The target is a bifunctional deaminase-reductase domain-containing protein from Bacteroidales.

Target sequence: MSKISIITAMTLDGFLPREDEELLKWIRSDKEGFAYWHERNTFTLPVGYSMLELICEKDDKDKFFTYTAEVSDRKGLELLHGLSIYHLIDGIVVYILPVTYGEGLSVSRQLPILYWQLHRSTAFNNGICRLVYHKVLQ

Starting binder sequence: DDDDDDEDDYSYMESLIRRAKKYAVAIIVLSKSIAKLDPGDKKTRKRYLRRRAEAERKLARALALIAEELAKQ

Here is the predicted structure of the unmutated complex.
């Protein structure tokens, strides 16, 4: 069946990075950033894609597509919210910036309330840690 | 429950080949899905055609990377 992963960025304390963060620019432009996953997915989900259509795609036994949803701005948070409500998220890739804000728009509070299994972790020389989690299956 | 997207233990060349296979399969599956559509379902047809075009672009890139890697030998 098709699988959906979110690819997101957050501060160490779980907030949406500001648009002027140099490391967010790195995540968006470097080959090890979001591009790594877009090059390896089958499709990238745009903001505003129909959740009903995604439910149908995941139920289709003949399709084995991997979708990624980029979550690094307010519109991405809206997409995350929809995917979470309909229980459509199979994986999470998070880029943790080495900064704490103490307040702001929370990414971490919008994640599905589930147990996740760490699949891979990577520490980059610029201080970013990339974590790949898969949903724990029953 | 283990499936498909785990690249931990694959070489760069093996990873490229697996990606190319993934895109080729996606193109085949979408072409079959398009052939099965009711002629009046233009919205779904447009969506499947767009998806197939995306997979075709990614296949071409993966094949180009494979060719580059082979040329290093």
């Amino acid at each position: 069946m098709s699988k959906i992963s979110i690819i997101t960025a957050m501060t160490l304390d779980g907030f949406l990075p500001r648009e002027d963060e140099e490391l967010l620019k790195w995540i968006r432009s470097d080959k090890e950033g979001f591009a790594y996953w877009h090059e390896r997915n089958t499709f990238t989900l745009p903001v505003g894609y129909s959740m009903l259509e995604l439910i149908c795609e995941k139920d289709d036994k003949d399709k084995f597509f991997t979708y990624t949803a980029e979550v690094s701005d307010r519109k991405g948070l809206e997409l995350l919210h929809g995917l979470s409500i309909y229980h459509l998220i199979d994986g999470i890739v998070v880029y943790i910036l080495p900064v704490t804000y103490g307040e702001g728009l929370s990414v971490s509070r919008q994640l599905p309330i589930l147990y996740w299994q760490l699949h891979r972790s990577t520490a980059f020389n610029n201080g970013i840690c990339r974590l790949v989690y898969h949903k724990v299956l029953q | 429950d283990d499936d498909d997207d785990d690249e931990d233990d694959y070489s760069y060349m093996e990873s490229l080949i697996r990606r190319a296979k993934k895109y080729a399969v996606a193109i085949i599956v979408l072409s079959k899905s398009i052939a099965k559509l009711d002629p009046g379902d233009k919205k779904t047809r447009k969506r499947y055609l767009r998806r197939r075009a995306e997979a075709e672009r990614k296949l071409a890139r993966a094949l180009a990377l494979i060719a580059e890697e082979l040329a290093k030998q």

All structures are predicted, and each binding outcome is calculated from them rather than measured.

The first mutant carries D5E and D8G in helix 1 of the binder, and predicted binding is unchanged. Neither aspartate nor glutamate at position 5 holds a consistent contact with the target. Glycine at position 8 gives up a salt bridge to target R120, which appears dispensable in this setting. The starting design remains the baseline.

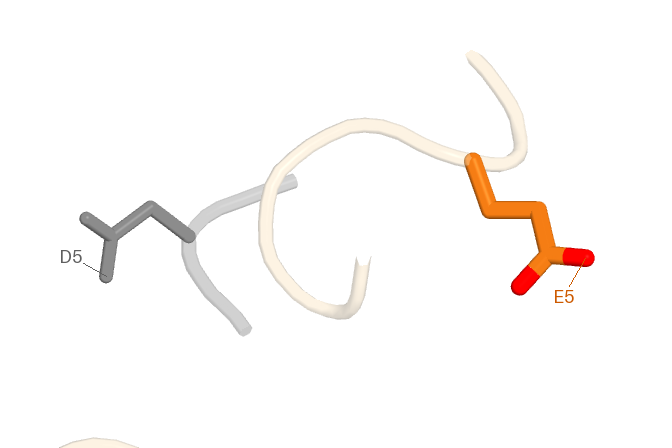
D5E with the old binder superposed on the new pose, the old side chain gray and the new one orange; target residues, blue in close-ups, are too distant to appear here. Dashes in these pictures mark polar contacts in a single prediction; the text follows the consensus of the predictions, so the two can differ.

A26L and L30V, both in helix 2, reduce predicted binding and are dropped. In the baseline, A26 and L30 rest against target F65, whereas the mutant cannot be placed reliably on the target. Enlarging one side chain while shortening the other may spoil the fit around this aromatic ring, although either replacement could be responsible.

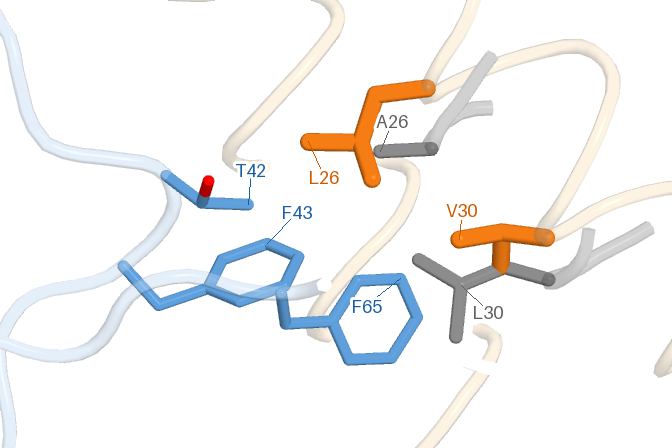
A26L and L30V with target T42, F43 and F65.

With K36H in helix 2, predicted binding stays about the same. Neither lysine nor histidine engages the target consistently, which suggests that this position lies outside the working interface. Binder D5 gains a contact with target H134, but the baseline stands.

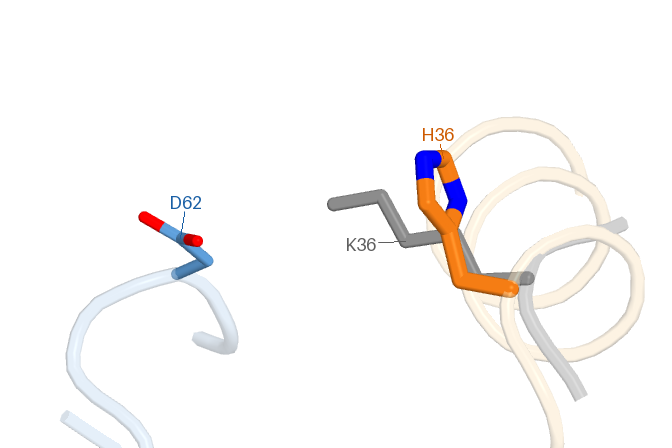
K36H shown with target D62.

Combining Y23I in helix 2 with E54R in helix 3 leaves predicted binding unchanged. Y23 loses its hydrogen bonds to the backbone of target E39 and N41, E54 loses its packing against target F43, and neither new side chain finds a lasting partner. A new hydrogen bond from binder K22 to target T66 may compensate in part, though binder R47 and K58 also shed contacts. The pair is not retained.

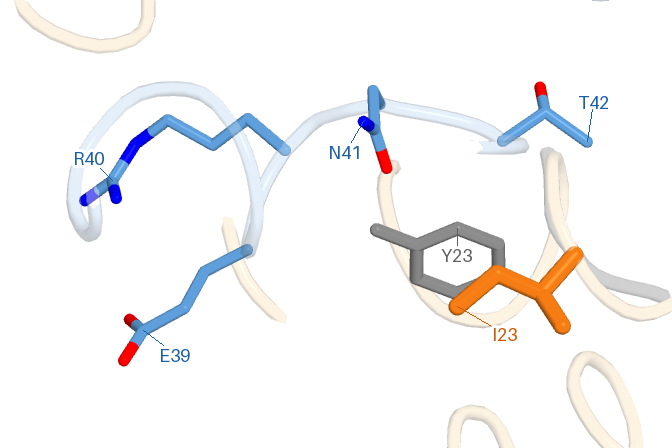
Y23I with target E39, R40, N41 and T42.

The next mutant pairs E7D in helix 1 with L30E in helix 2, and predicted binding is improved. The shorter acid at position 7 preserves both the packing and the salt bridge with target R40. E30 still lies against target F65, as leucine does, and also reaches target F43, plausibly through the nonpolar stem of its side chain. This comparison cannot divide the credit, and both replacements enter the baseline.

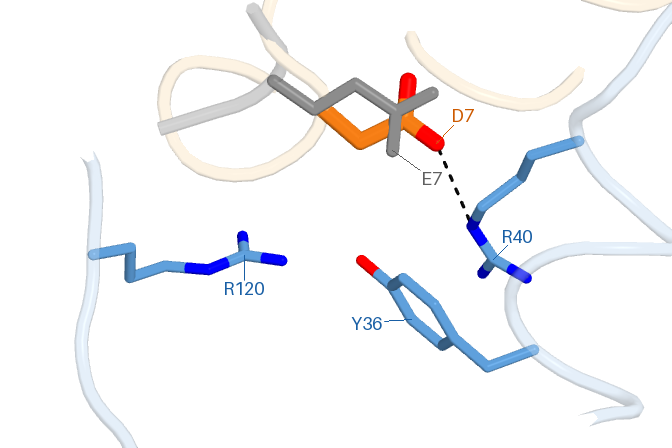
E7D with target Y36, R40 and R120.

E30Q in helix 2 together with K58N in helix 3 greatly reduces predicted binding. In the baseline, E30 contacts target F43 and F65, while K58 hydrogen-bonds to target N41 and to the backbone of target H38 and T42. The mutant has no dependable bound arrangement. Asparagine may be too short to replace a lysine whose charged tip reaches several backbone carbonyls, but the loss of charge at position 30 could also matter. Both replacements are discarded.

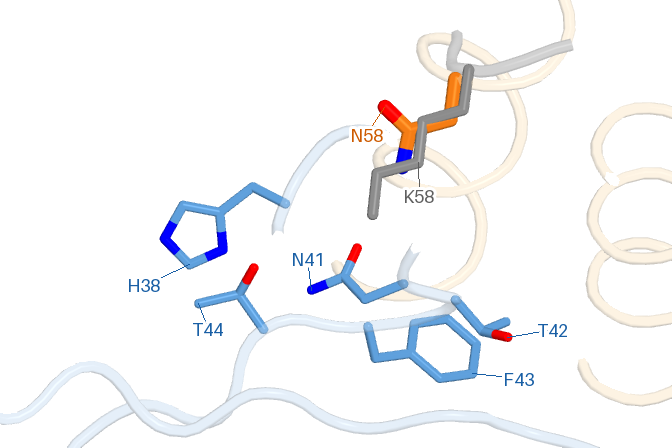
K58N with target H38, N41, T42, F43 and T44.

Restoring glutamate in helix 1 through D7E makes no appreciable difference to predicted binding. Both acids lie against target R40 and form a salt bridge with it, so the site seems to accept either length. This hints that L30E contributes more than E7D to their joint gain. The baseline keeps D7.

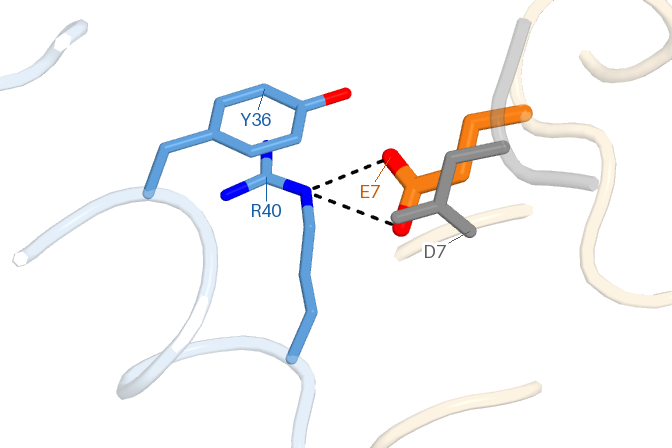
D7E beside target Y36 and R40.

Y48K in helix 3 is disfavored by the calculation. The tyrosine only grazes target E53, E57 and K63. Lysine might have paired with either glutamate, but instead sits near the positive charge of target K63. Repulsion is a plausible cause, as is loss of the aromatic ring, although binder R51 moves clear of the same target lysine. Y48 stays.

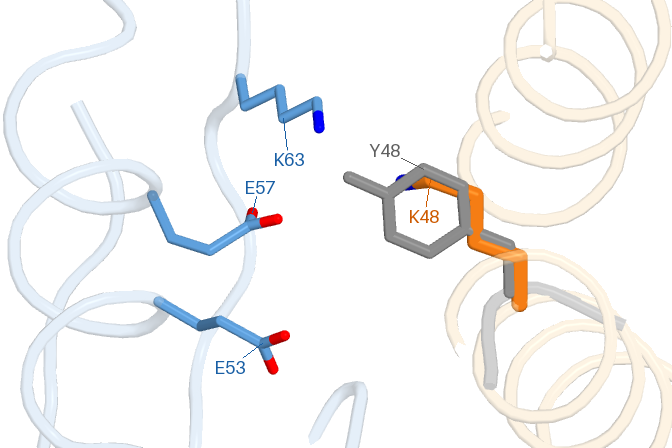
Y48K with target E53, E57 and K63.

Predicted binding is unchanged when helix 2 receives Y23M and E30L. Methionine exchanges the tyrosine's hydrogen bonds to the backbone of target E39 and N41 for packing against target T42. Leucine now touches both target F43 and F65, just as glutamate does, so reaching both rings does not require E30. The two replacements could offset each other, and the source of the gain from E7D and L30E remains uncertain. The baseline retains Y23 and E30.

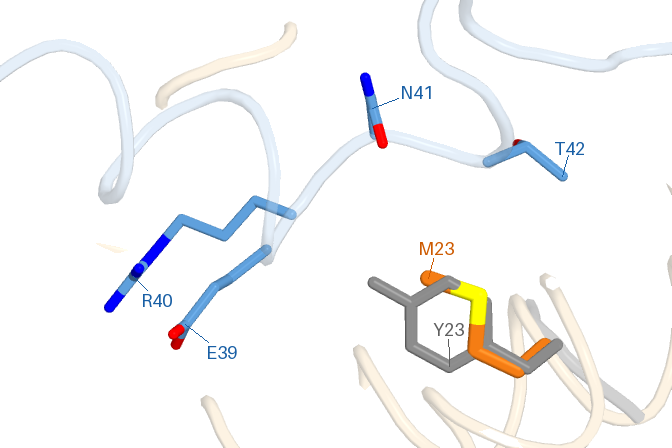
Y23M with target E39, R40, N41 and T42.

D4P in helix 1 and K22M in helix 2 together improve predicted binding. Where D4 has no regular partner, proline settles against target R40 and T66. Methionine trades the lysine's hydrogen bond to the backbone of target R40 for contact with target N41. Binder D5 also gains packing against target V132 and a backbone hydrogen bond to target R120, while binder D6 and D8 lose some packing. The rigid proline may help seat the start of the helix, but its effect is not isolated. Both replacements are carried forward.

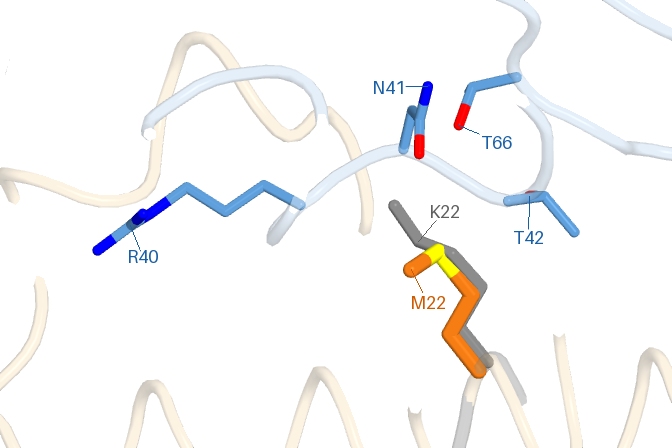
K22M with target R40, N41, T42 and T66.

On this baseline, D5E in helix 1 has little effect on predicted binding. The longer side chain keeps contact with target H119 and V132 and reaches target W37, but the interactions with target R120 and H134 disappear. These gains and losses may roughly cancel, and D5 is kept.

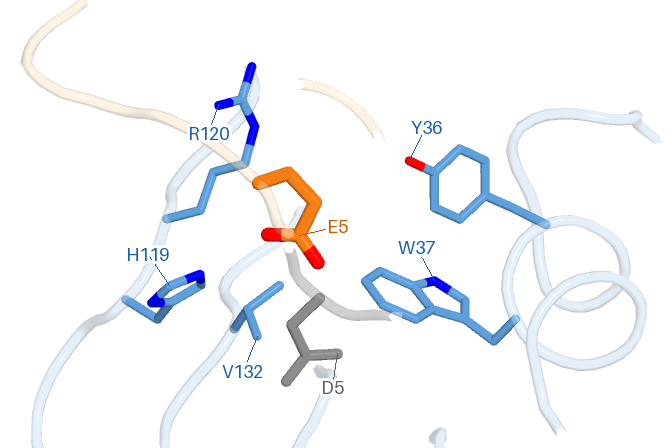
D5E with target Y36, W37, H119, R120 and V132, the old binder superposed on the new pose.

Y23I, now alone in helix 2, leaves predicted binding unchanged and is not adopted. Isoleucine cannot make the tyrosine's hydrogen bonds to the backbone of target E39 and N41, and it only brushes the latter residue. Binder E30 and E54 lose contacts as well, while binder D8 regains packing against target R120. The hydrogen bonds from position 23 thus appear to add little.

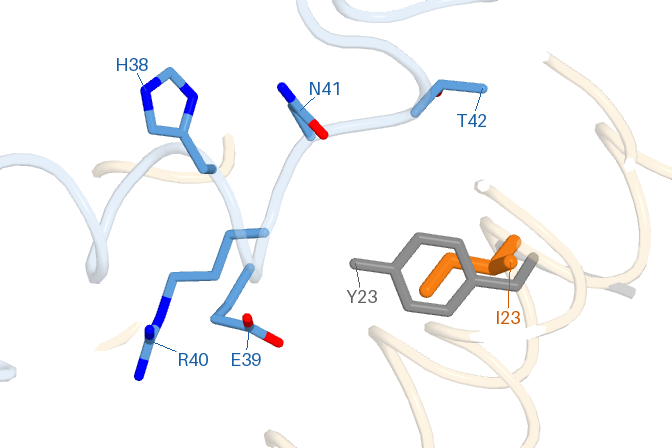
Y23I with target H38, E39, R40, N41 and T42.

At the same position, Y23F is favored by the calculation and joins the baseline. Removing the hydroxyl eliminates the same hydrogen bonds, leaving a ring in only glancing contact with target E39, N41 and T42. The contacts do not explain the gain. One possibility is that phenylalanine retains a useful aromatic shape, which isoleucine and methionine lack, without the cost of stripping water from a hydroxyl.

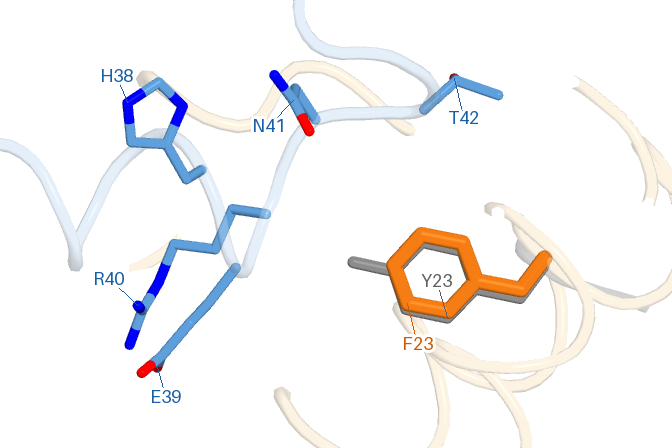
Y23F with target H38, E39, R40, N41 and T42.

With F23 in place, the helix 1 replacement D5E again leaves predicted binding about level. This time glutamate preserves the aspartate's interactions with target R120, V132 and H134 and adds packing against target W37 and H119. Binder P4 also reaches target W37. A broader set of contacts evidently need not improve the prediction, and the baseline keeps D5.

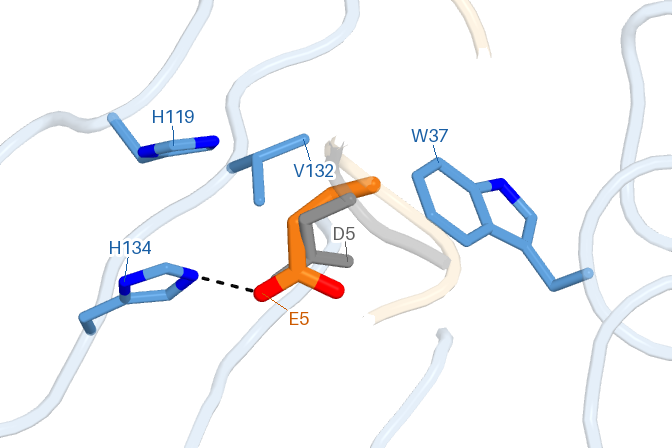
D5E with target W37, H119, V132 and H134.

Repeating D7E in helix 1 is neutral for predicted binding. The packing and salt bridge with target R40 persist, consistent with a site that tolerates either acid. A salt bridge between binder R19 and target E39 is lost at no evident cost. D7 remains.

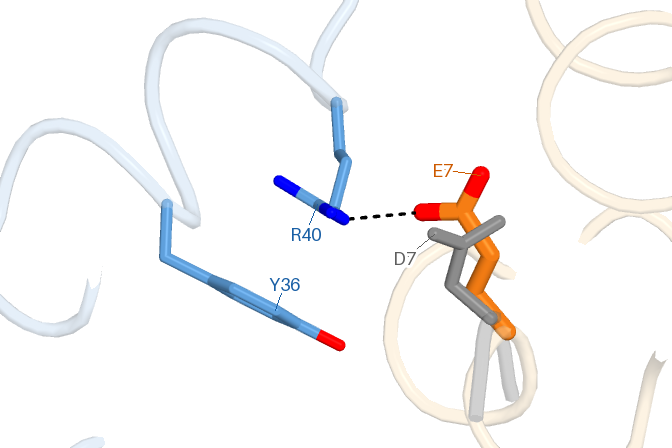
D7E with target Y36 and R40.

R51Q in helix 3 improves predicted binding and is retained. The arginine forms a salt bridge with target E57 and a hydrogen bond with target Y67, but also lies close to the like charge of target K63. Glutamine gives up these interactions while keeping the packing against target F43 and the hydrogen bond to target Y49. Relief of repulsion may outweigh the lost bonds, even though binder E30 now approaches the negative charge of target E57.

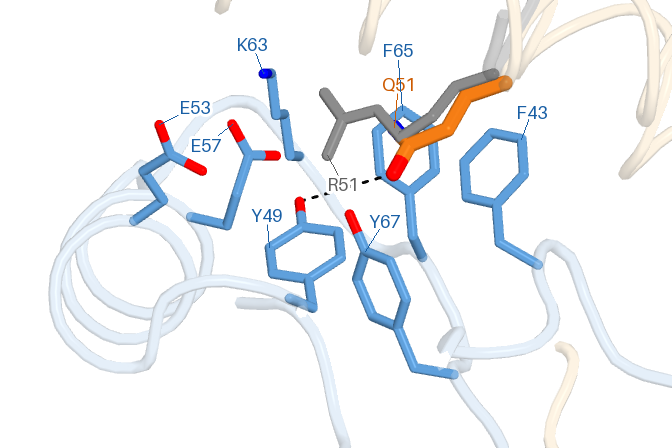
R51Q with target F43, Y49, E53, E57, K63, F65 and Y67.

This last mutant is the best design overall. It carries D4P, E7D, K22M, Y23F, L30E and R51Q, its interface is modelled with confidence, and its predicted binding is greatly improved over the start.

Final binder sequence: DDDPDDDDDYSYMESLIRRAKMFAVAIIVESKSIAKLDPGDKKTRKRYLRQRAEAERKLARALALIAEELAKQ

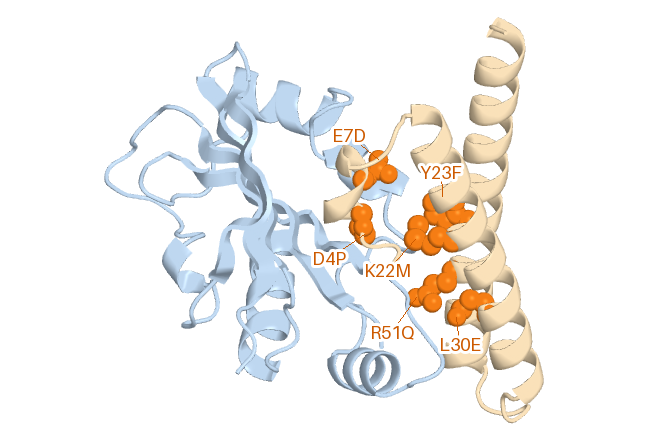
The whole final complex, with the target pale blue, the binder pale orange and the side chains that differ from the start as orange spheres.

The predictions favor a binder that covers target F43 and F65 and supplies hydrogen bonds to the nearby target backbone. In helix 2, A26, V29 and E30 cover this aromatic patch. Position 30 appears to accept glutamate or leucine, whereas the combination A26L and L30V is disfavored. In helix 3, Q51 and E54 lie against target F43, and the long, positive K58 reaches the backbone of target H38, N41 and T42. Replacing K58 and E30 together with neutral amides causes the largest predicted loss, so both are safer kept. At binder position 23, phenylalanine is preferred to tyrosine, while isoleucine offers no gain.

Charge seems to need careful placement. Binder R47 pairs with target E53 and E57, but near target K63 the calculation prefers uncharged hydrogen-bonding side chains, Y48 and Q51, to lysine and arginine. In helix 1, the binder's acidic residues at positions 7 to 9 complement target R40 and R120, and lengthening the acid at position 5 or 7 brings no predicted benefit. Binder P4 and M22 are favored as a pair, supplying nonpolar contact with target R40, N41 and T66.